Nanobody variants against a fungal acylphosphatase

The target was an acylphosphatase from leotiomyceta, and the binder a nanobody of 114 residues. All structures and binding effects reported here came from prediction rather than measurement.

Target sequence: MALTRVRFRVHGTVQGVSFRAFTQKRATEYGVTGWVQNSPDGRVSPPSSMDNIDQASDTEQVEGEIQGEPDLVQKLLKDVDKGPRHAHVVKLEKSDIETQEDEQSFEIRR

Starting nanobody: QVQLVETGGGLVQPGGSLRLSCTASGFDSDVGLSTWYRQAPGKQRELVAVINSLVDYINYTDSVRGRFTISRDNTKNMVYLQMNSLKPEDTAVYYCNVGRSSSWGQGTQVTVSS

Computed backbone of the complex, before any changes:
């Protein structure tokens, strides 16, 4: 059984709703490593406007990479597709990529 | 620092059984993941079994499924690998790991030979 690594990107109302912290918590519980960040080049609302769910934009993006046992990576992808409370995920893009050696943790990138 | 000590290896005939033990210390309280790996001479280290007690997950590599059983005793911080129906291809140094630690123990040698 080999580890798998997946690059992902979620679209929707996904910034300013604790999406990165939610992902890190679930990844840590599963022993999945990698990183997550708010996408830097999206036309995303500032953090304060993302707290207003009634005016949320579906153009926000969160992206990252996840690595671990295949079943646990898929479990995390299901969590990401559902999202945390107050998030609205409209699309999840993913692709398999080459694994990294000696990755020990799941990090939030800024 | 995570410190890992593997014990229970030895020389056994084909079809025999061994029980490996792993004592881990210095690990984070969030860690539910424990793994057994093995490495034969001249080969890459391969995953054998994984348990994650936080999410009730157990899995095995195909070559040992049905013959090996991973378990964990949380009250003793011990991880076990019960190995039954041993074959010559199971000959390797066996290592445990907790979480995704980059620290490794010395391992325990398992030799299956007639």
């Amino acid at each position: 059984m080999a580890l798998t690594r997946v690059r992902f990107r979620v679209h929707g109302t996904v910034q300013g709703v604790s999406f990165r912290a939610f992902t890190q918590k679930r990844a840590t519980e599963y022993g999945v490593t990698g990183w997550v960040q708010n996408s830097p080049d999206g036309r995303v609302s500032p953090p304060s406007s993302m707290d207003n769910i009634d005016q949320a934009s579906d153009t926000e993006q969160v992206e990252g990479e996840i690595q671990g046992e295949p079943d646990l990576v898929q479990k995390l992808l299901k969590d990401v597709d559902k999202g945390p409370r107050h998030a609205h995920v409209v699309k999840l893009e993913k692709s398999d990529i080459e694994t990294q050696e000696d990755e020990q943790s799941f990090e939030i990138r800024r | 620092q995570v410190q890992l000590v593997e014990t229970g290896g030895g020389l056994v005939q084909p079809g025999g059984s061994l029980r490996l033990s792993c004592t881990a210390s210095g690990f984070d309280s969030d860690v539910g993941l424990s793994t057994w790996y093995r490495q034969a001479p001249g080969k890459q280290r391969e995953l054998v079994a994984v348990i994650n007690s936080l999410v009730d997950y157990i899995n095995y590599t195909d070559s040992v499924r049905g013959r090996f059983t991973i378990s964990r005793d949380n009250t003793k911080n011990m991880v076990y690998l019960q190995m039954n129906s041993l074959k010559p291809e199971d000959t390797a140094v066996y290592y445990c790991n907790v979480g995704r630690s980059s620290s490794w123990g010395q391992g325990t040698q398992v030799t299956v030979s007639s």

Numbering runs sequentially along each chain, not by an antibody scheme. The site spanned the target's N-terminus, helical residues around Tyr30 and Leu72, and neighboring strands and loops. At the start, the binder's CDR2 lay against target Met1, Glu29, Tyr30, Glu69, Asp71 and Leu72, while CDR3 reached Gly31, Thr33, Glu69 and Gln104. Every swap was made in the binder, and each variant was compared with the template, the leading design at that point.

Variant 1. Y57H was predicted to weaken binding. In CDR2, Tyr57 had hydrogen-bonded to target Asp71 and rested against Asp71 and Leu72. The histidine variant could not be placed with confidence, but its shorter side chain may have been unable to do both jobs.

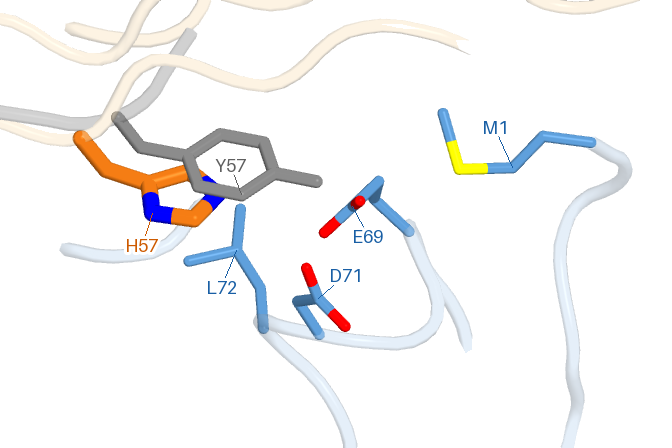
Y57H near target Met1, Glu69, Asp71 and Leu72, with the old side chain gray, the new one orange and target residues blue. In every panel, a dashed line is a polar contact in that particular model; only those that persist from model to model count as bonds in the text.

Variant 2. With L33I+N59T, the binder was expected to bind much less tightly. Leu33 in CDR1 had only grazed target Gly31, and Asn59 in CDR2 had leaned on Met1. No reliable pose emerged, and these light contacts did not explain so large a loss.

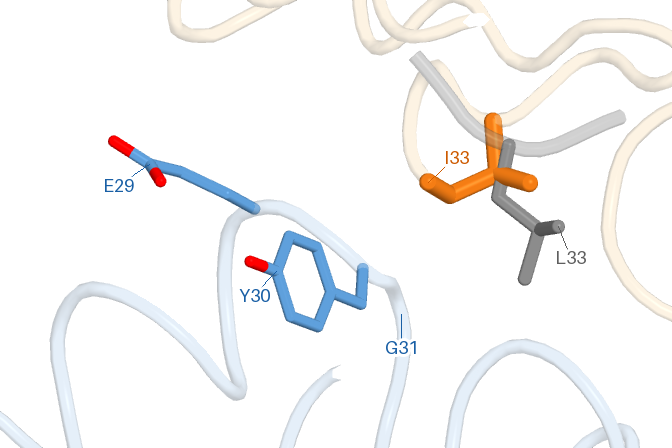
L33I with target Glu29, Tyr30 and Gly31.

Variant 3. Carrying S34M+N52V, the binder was greatly improved in predicted binding and became the template. In CDR2, Asn52's hydrogen bonds to the target's Glu29 and Tyr30 backbone gave way to a nonpolar contact between Val52 and Leu72. CDR1 position 34 made no lasting target contact as either residue. Binder Gly32 and Leu33 gained backbone hydrogen bonds to Glu29, and binder Asp30 a salt bridge to Lys25, while Arg100 lost its salt bridge to Glu69. Better hydrophobic packing and a resettled CDR1 were both plausible causes; neither swap was tested alone.

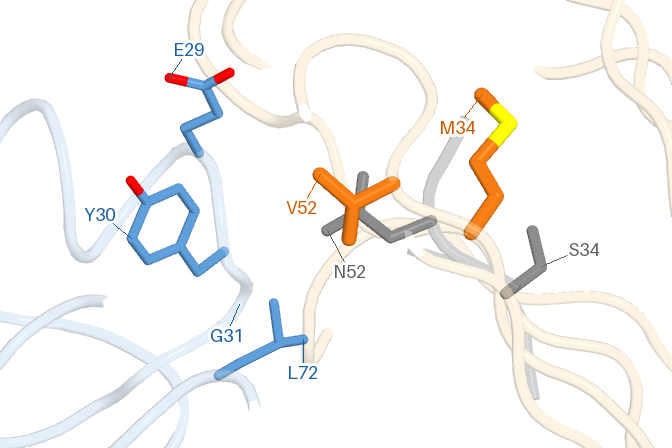
S34M+N52V with target Glu29, Tyr30, Gly31 and Leu72.

Variant 4. Once the binder acquired G32D, the modeled complex was far less stable. Gly32 had shared a backbone hydrogen bond with target Glu29. The variant's pose was uncertain, but a carboxylate so near that glutamate would probably be repelled.

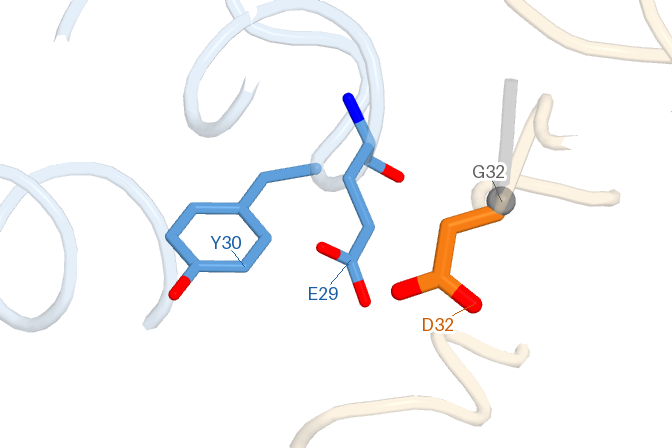
G32D, laid onto the earlier design's pose, with target Glu29 and Tyr30.

Variant 5. Modeling suggested that, upon R100F, the binder gained affinity, and this became the template. In CDR3, Arg100 had hydrogen-bonded to the target's Gly31 backbone and touched Thr33 and Gln104. Phe100 instead nestled against Leu3, Gln67, Gly68 and Thr99, with a backbone hydrogen bond to target Asp102. The pose shifted: CDR1 gave up its new bonds to Lys25 and Glu29, while binder Leu33 reached Leu3 and framework Leu47 reached Ala2 and Leu3. Burial of nonpolar surface apparently outweighed the lost polar contacts.

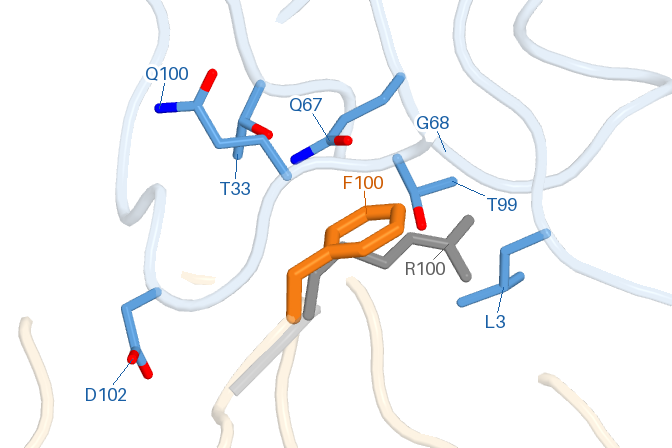
R100F, with the old binder laid onto the new pose, beside target Leu3, Thr33, Gln67, Gly68, Thr99, Gln100 and Asp102.

Variant 6. G32R+F100L in the binder weakened predicted binding. Where Gly32 had brushed target Gly31, Arg32 lay against Thr28 and hydrogen-bonded to its backbone. Leu100 kept Leu3 and the Asp102 backbone bond but lost Gln67, Gly68 and Thr99. The thinner packing was the likelier cause, though the swaps were not separated.

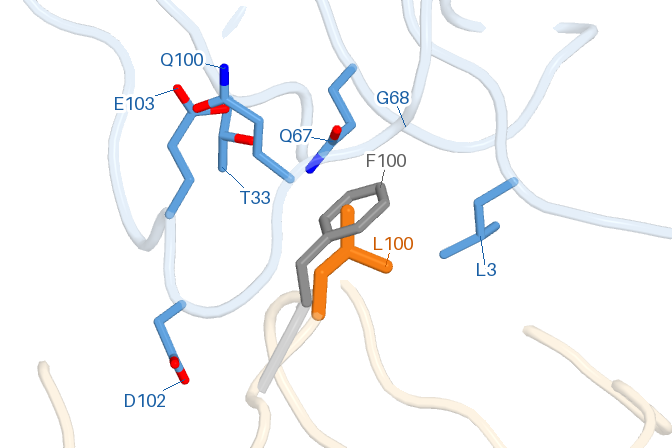
F100L with target Leu3, Thr33, Gln67, Gly68, Gln100, Asp102 and Glu103.

Variant 7. With G32N+L54K, the binder was expected to bind more tightly, and both swaps entered the template. Asn32 turned a glancing contact with target Gly31 into a firm one and hydrogen-bonded to the Thr28 and Glu29 backbone. In CDR2, Lys54 rested on Glu29 as leucine had, and binder Leu33 eased away from Leu3. A neutral amide suits backbone groups at a helix end, and lysine suits an acidic neighbor, so either could have helped.

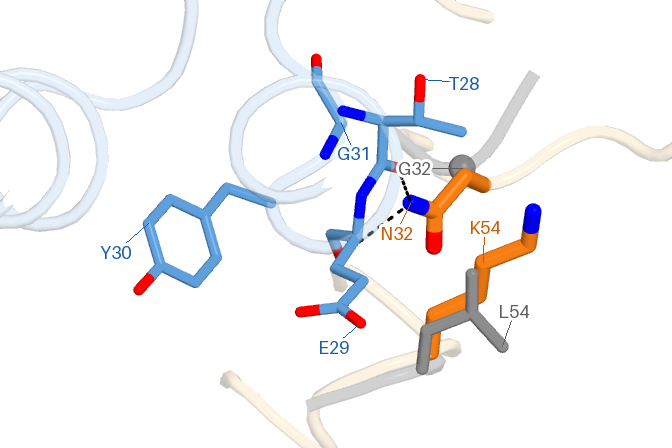
G32N+L54K with target Thr28, Glu29, Tyr30 and Gly31.

Variant 8. Carrying L33I+F100Y, the binder was severely impaired in predicted binding. Ile33 pressed on target Gly31, which leucine had only skimmed, while Tyr100 kept just Leu3 of phenylalanine's partners. Binder Asn32 lost Gly31 and Leu47 lost Ala2 and Leu3, although framework Thr61 gained a hydrogen bond to the Met1 backbone. The added hydroxyl may have fitted poorly, but Ile33 could also have disturbed the interface.

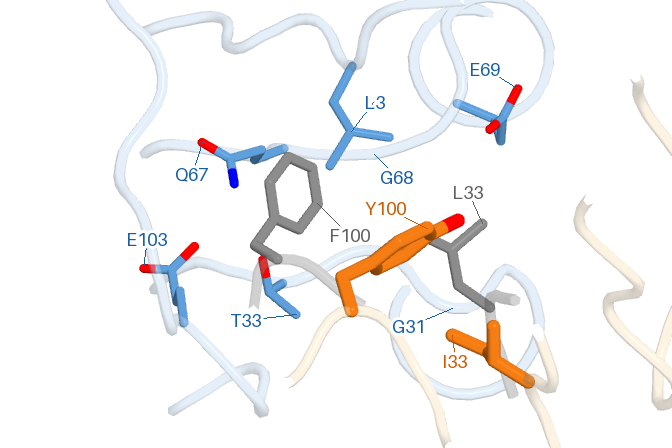
L33I+F100Y with target Leu3, Gly31, Thr33, Gln67, Gly68, Glu69 and Glu103.

Variant 9. With L33K+Y57R introduced, the computed complex was much less stable, and no dependable pose was found. Leu33 had been peripheral, whereas Tyr57 had lain across target Glu69, Asp71 and Leu72 and hydrogen-bonded to both acids. Arginine offered a complementary charge, but perhaps could not replace the ring; Lys33's share remained unknown.

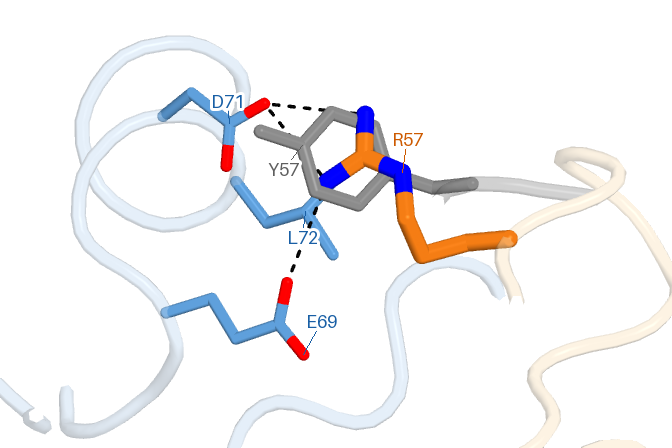
Y57R with target Glu69, Asp71 and Leu72.

Variant 10. Modeling suggested that, upon K54R+S101N, the binder roughly retained its affinity, and the template stood. Arg54 met target Glu29 as lysine had, and CDR3 position 101 scarcely reached Asp102 as either residue. Both swaps conserved chemistry and contacts.

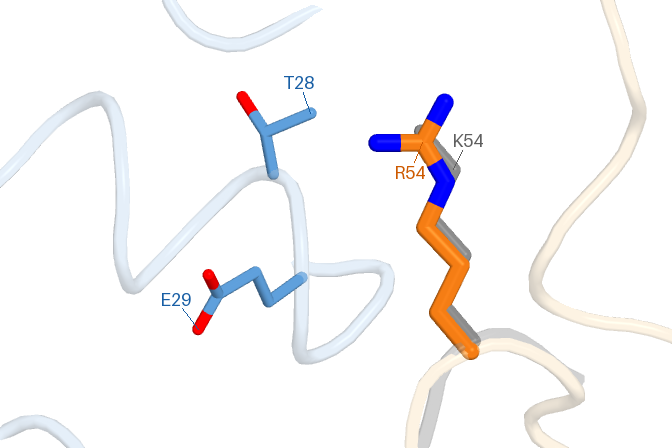
K54R with target Thr28 and Glu29.

Variant 11. N32G+F100Y in the binder sharply weakened predicted binding. Gly32 forfeited asparagine's hydrogen bonds to the target's Thr28 and Glu29 backbone. Tyr100 lost Thr99 but kept Leu3, Gln67, Gly68 and the Asp102 bond. Glycine had served in earlier templates, and tyrosine had also featured in variant 8, which cast suspicion on the hydroxyl without isolating it.

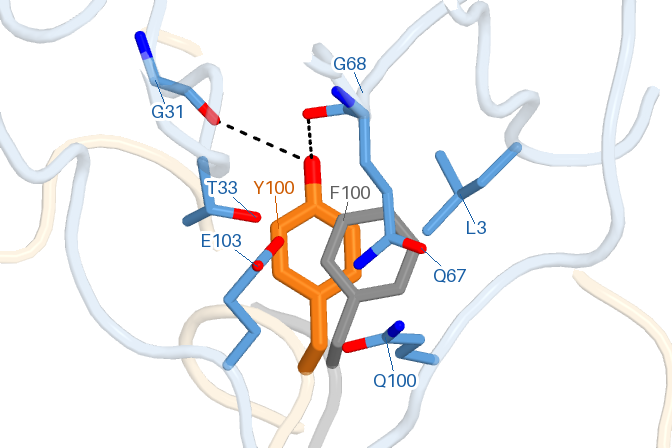
F100Y with target Leu3, Gly31, Thr33, Gln67, Gly68, Gln100 and Glu103.

Variant 12. With F100H, the binder was expected to bind far less tightly. His100 hydrogen-bonded to target Gln67 and the Gly31 backbone, touched Thr33 and kept the Asp102 bond, but left Leu3, Gly68 and Thr99. Binder Asn32 also lost Gly31. New hydrogen bonds apparently could not repay the loss of hydrophobic packing.

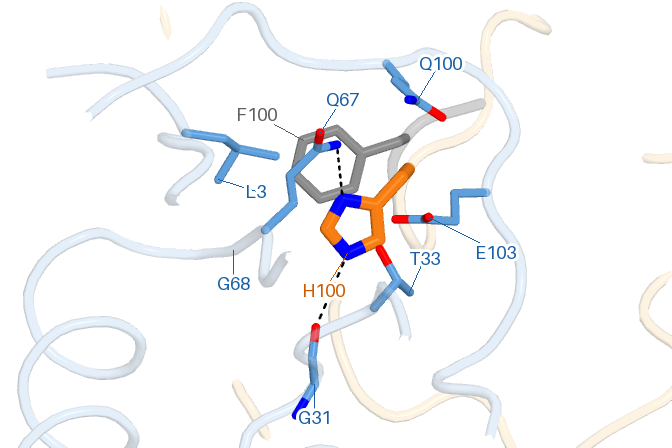
F100H with target Leu3, Gly31, Thr33, Gln67, Gly68, Gln100 and Glu103.

Variant 13. Carrying V55H, the binder was essentially unchanged in predicted binding, and the swap was not kept. In CDR2, His55 preserved valine's contacts with target Glu29 and Tyr30, reached Leu72 and hydrogen-bonded to Glu29. The cost of stripping water from these polar groups may have offset the additions.

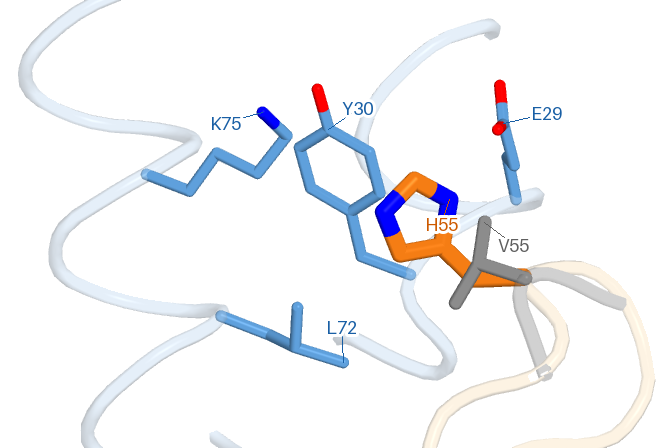
V55H with target Glu29, Tyr30, Leu72 and Lys75.

Variant 14. After the binder acquired Y57F+N59L, the modeled complex was far less stable. The swaps removed the groups through which Tyr57 had hydrogen-bonded to target Glu69 and Asp71, and Asn59 to Glu69. No trustworthy pose resulted, but leaving those carboxylates without donors was a reasonable explanation.

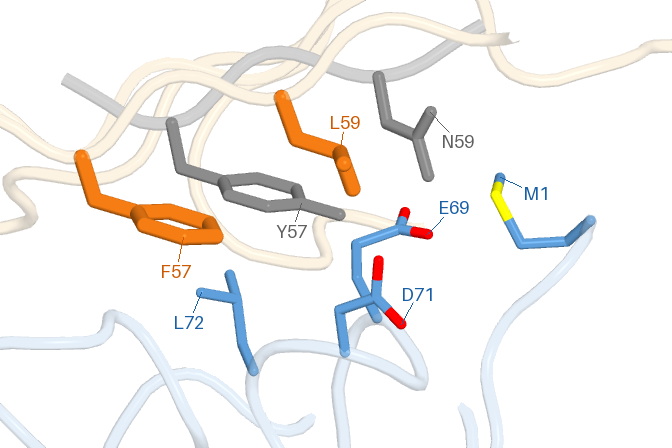
Y57F+N59L with target Met1, Glu69, Asp71 and Leu72.

Variant 15. Modeling suggested that, upon K54H+N59K, the binder's affinity stayed about level, so the template remained. His54 still rested on target Glu29. Lys59 kept Met1 and replaced asparagine's hydrogen bond to Glu69 with salt bridges to Glu69 and Asp71. These may have been worth little near solvent, or been offset by the charge lost at position 54.

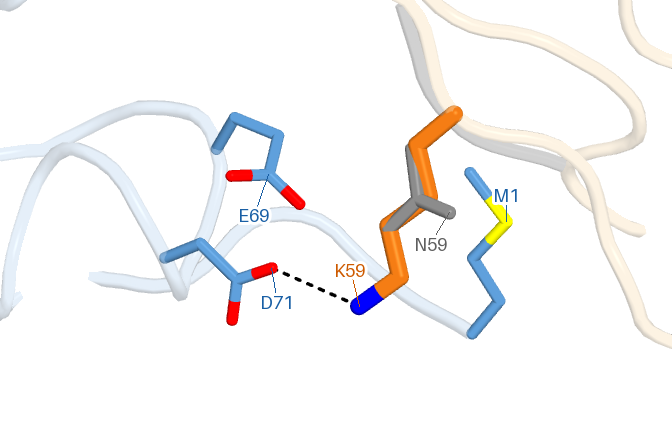
N59K with target Met1, Glu69 and Asp71.

Variant 16. L33A+Y57V in the binder was predicted to weaken binding greatly. Ala33, like leucine, made only faint contacts. Val57 kept target Leu72 but lost Glu69 and Asp71. The pose moved, loosening binder Asn32 from Thr28 and Gly31 and Leu47 from Ala2, while Thr61 bonded to the Met1 backbone. Losing tyrosine's hydrogen bonds probably mattered, though Ala33 may have contributed.

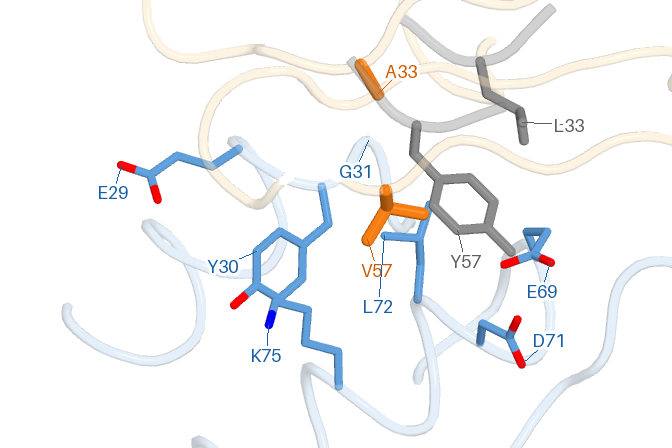
L33A+Y57V with target Glu29, Tyr30, Gly31, Glu69, Asp71, Leu72 and Lys75.

Variant 17. With F100I, the binder was expected to bind less tightly. Ile100 retained target Leu3, Gln67, Thr99 and the Asp102 bond, exchanging Gly68 for Glu101. Hydrophobicity alone seemed insufficient: a flat ring may fit against glycine better than a branched chain.

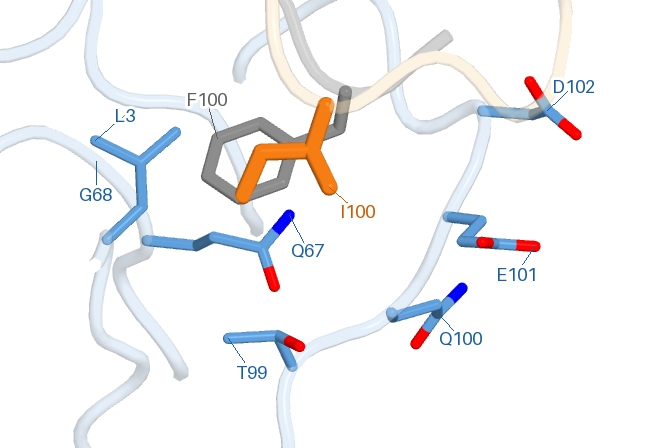
F100I with target Leu3, Gln67, Gly68, Thr99, Gln100, Glu101 and Asp102.

Variant 18. Carrying N32Y+L33K, the binder was heavily impaired in predicted binding. Tyr32 lay against target Thr28 and Glu29 without asparagine's hydrogen bonds, and Lys33 pressed on Gly31. The pose shifted, adding Thr33 and Gln104 to Phe100's partners but pulling binder Leu47 off Ala2 and Leu3, and Val50 off Glu69. Extra bulk in CDR1 may have levered the binder out of place.

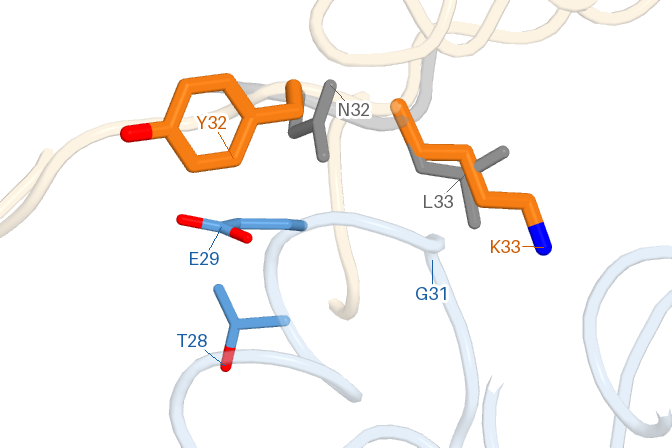
N32Y+L33K, with the old binder laid onto the new pose, beside target Thr28, Glu29 and Gly31.

Variant 19. With N59Q+S102P introduced, the computed complex was much less stable. Gln59 lost asparagine's hydrogen bond to target Glu69 and hardly reached Met1. In CDR3, Ser102 had touched Glu101 and bonded to Asp102 through backbone and side chain; proline, lacking both amide hydrogen and hydroxyl, met only Gln104. Binder Phe100 gained Thr33, but Asn32 lost Gly31 and Leu47 lost Ala2 and Leu3. Either swap could have been responsible.

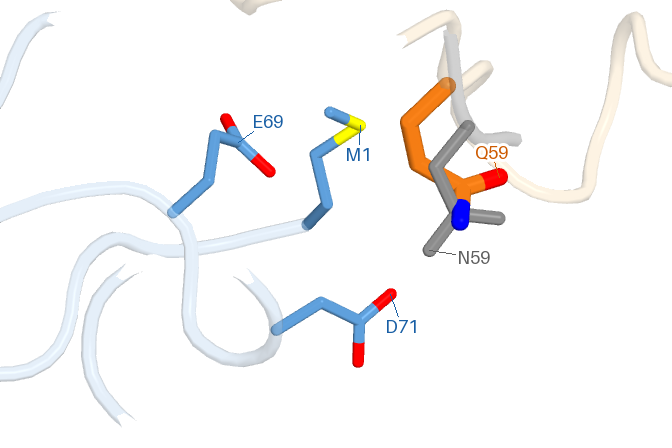
N59Q with target Met1, Glu69 and Asp71.

The best design was variant 7, carrying G32N+S34M+N52V+L54K+R100F. Its interface was modeled with confidence, and its predicted binding was far better than the starting nanobody's.

Final nanobody: QVQLVETGGGLVQPGGSLRLSCTASGFDSDVNLMTWYRQAPGKQRELVAVIVSKVDYINYTDSVRGRFTISRDNTKNMVYLQMNSLKPEDTAVYYCNVGFSSSWGQGTQVTVSS

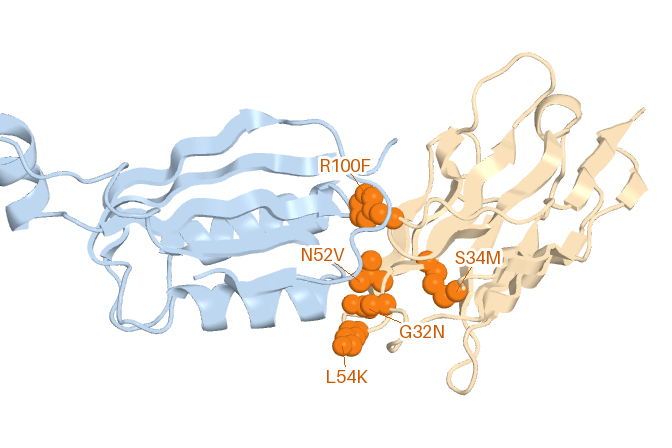
The final complex, with the target pale blue, the binder pale orange and side chains that differ from the start as orange spheres.

For this target, the predictions favored phenylalanine at binder position 100, against target Leu3, Gln67, Gly68 and Thr99, and tyrosine at 57, donating to Glu69 and Asp71 while covering Leu72. Branched or polar replacements at 100 fared worse, as did every variant lacking Tyr57. Supporting these were a small neutral amide at 32 for the Thr28 and Glu29 backbone, Val52 against Tyr30 and Leu72, Leu47 on the target's N-terminus, and Ser102 bonding to Asp102, though their separate contributions were not established, nor was that of Met34.

Binder positions 54, 55 and 101 tolerated the changes tried, and 59 accepted asparagine or lysine facing the acids, but extra polar contacts at 55 and 59 brought no predicted gain. The predictions argued against an acid at 32 and, from paired swaps only, against bulk at 32, proline at 102 and replacing Leu33.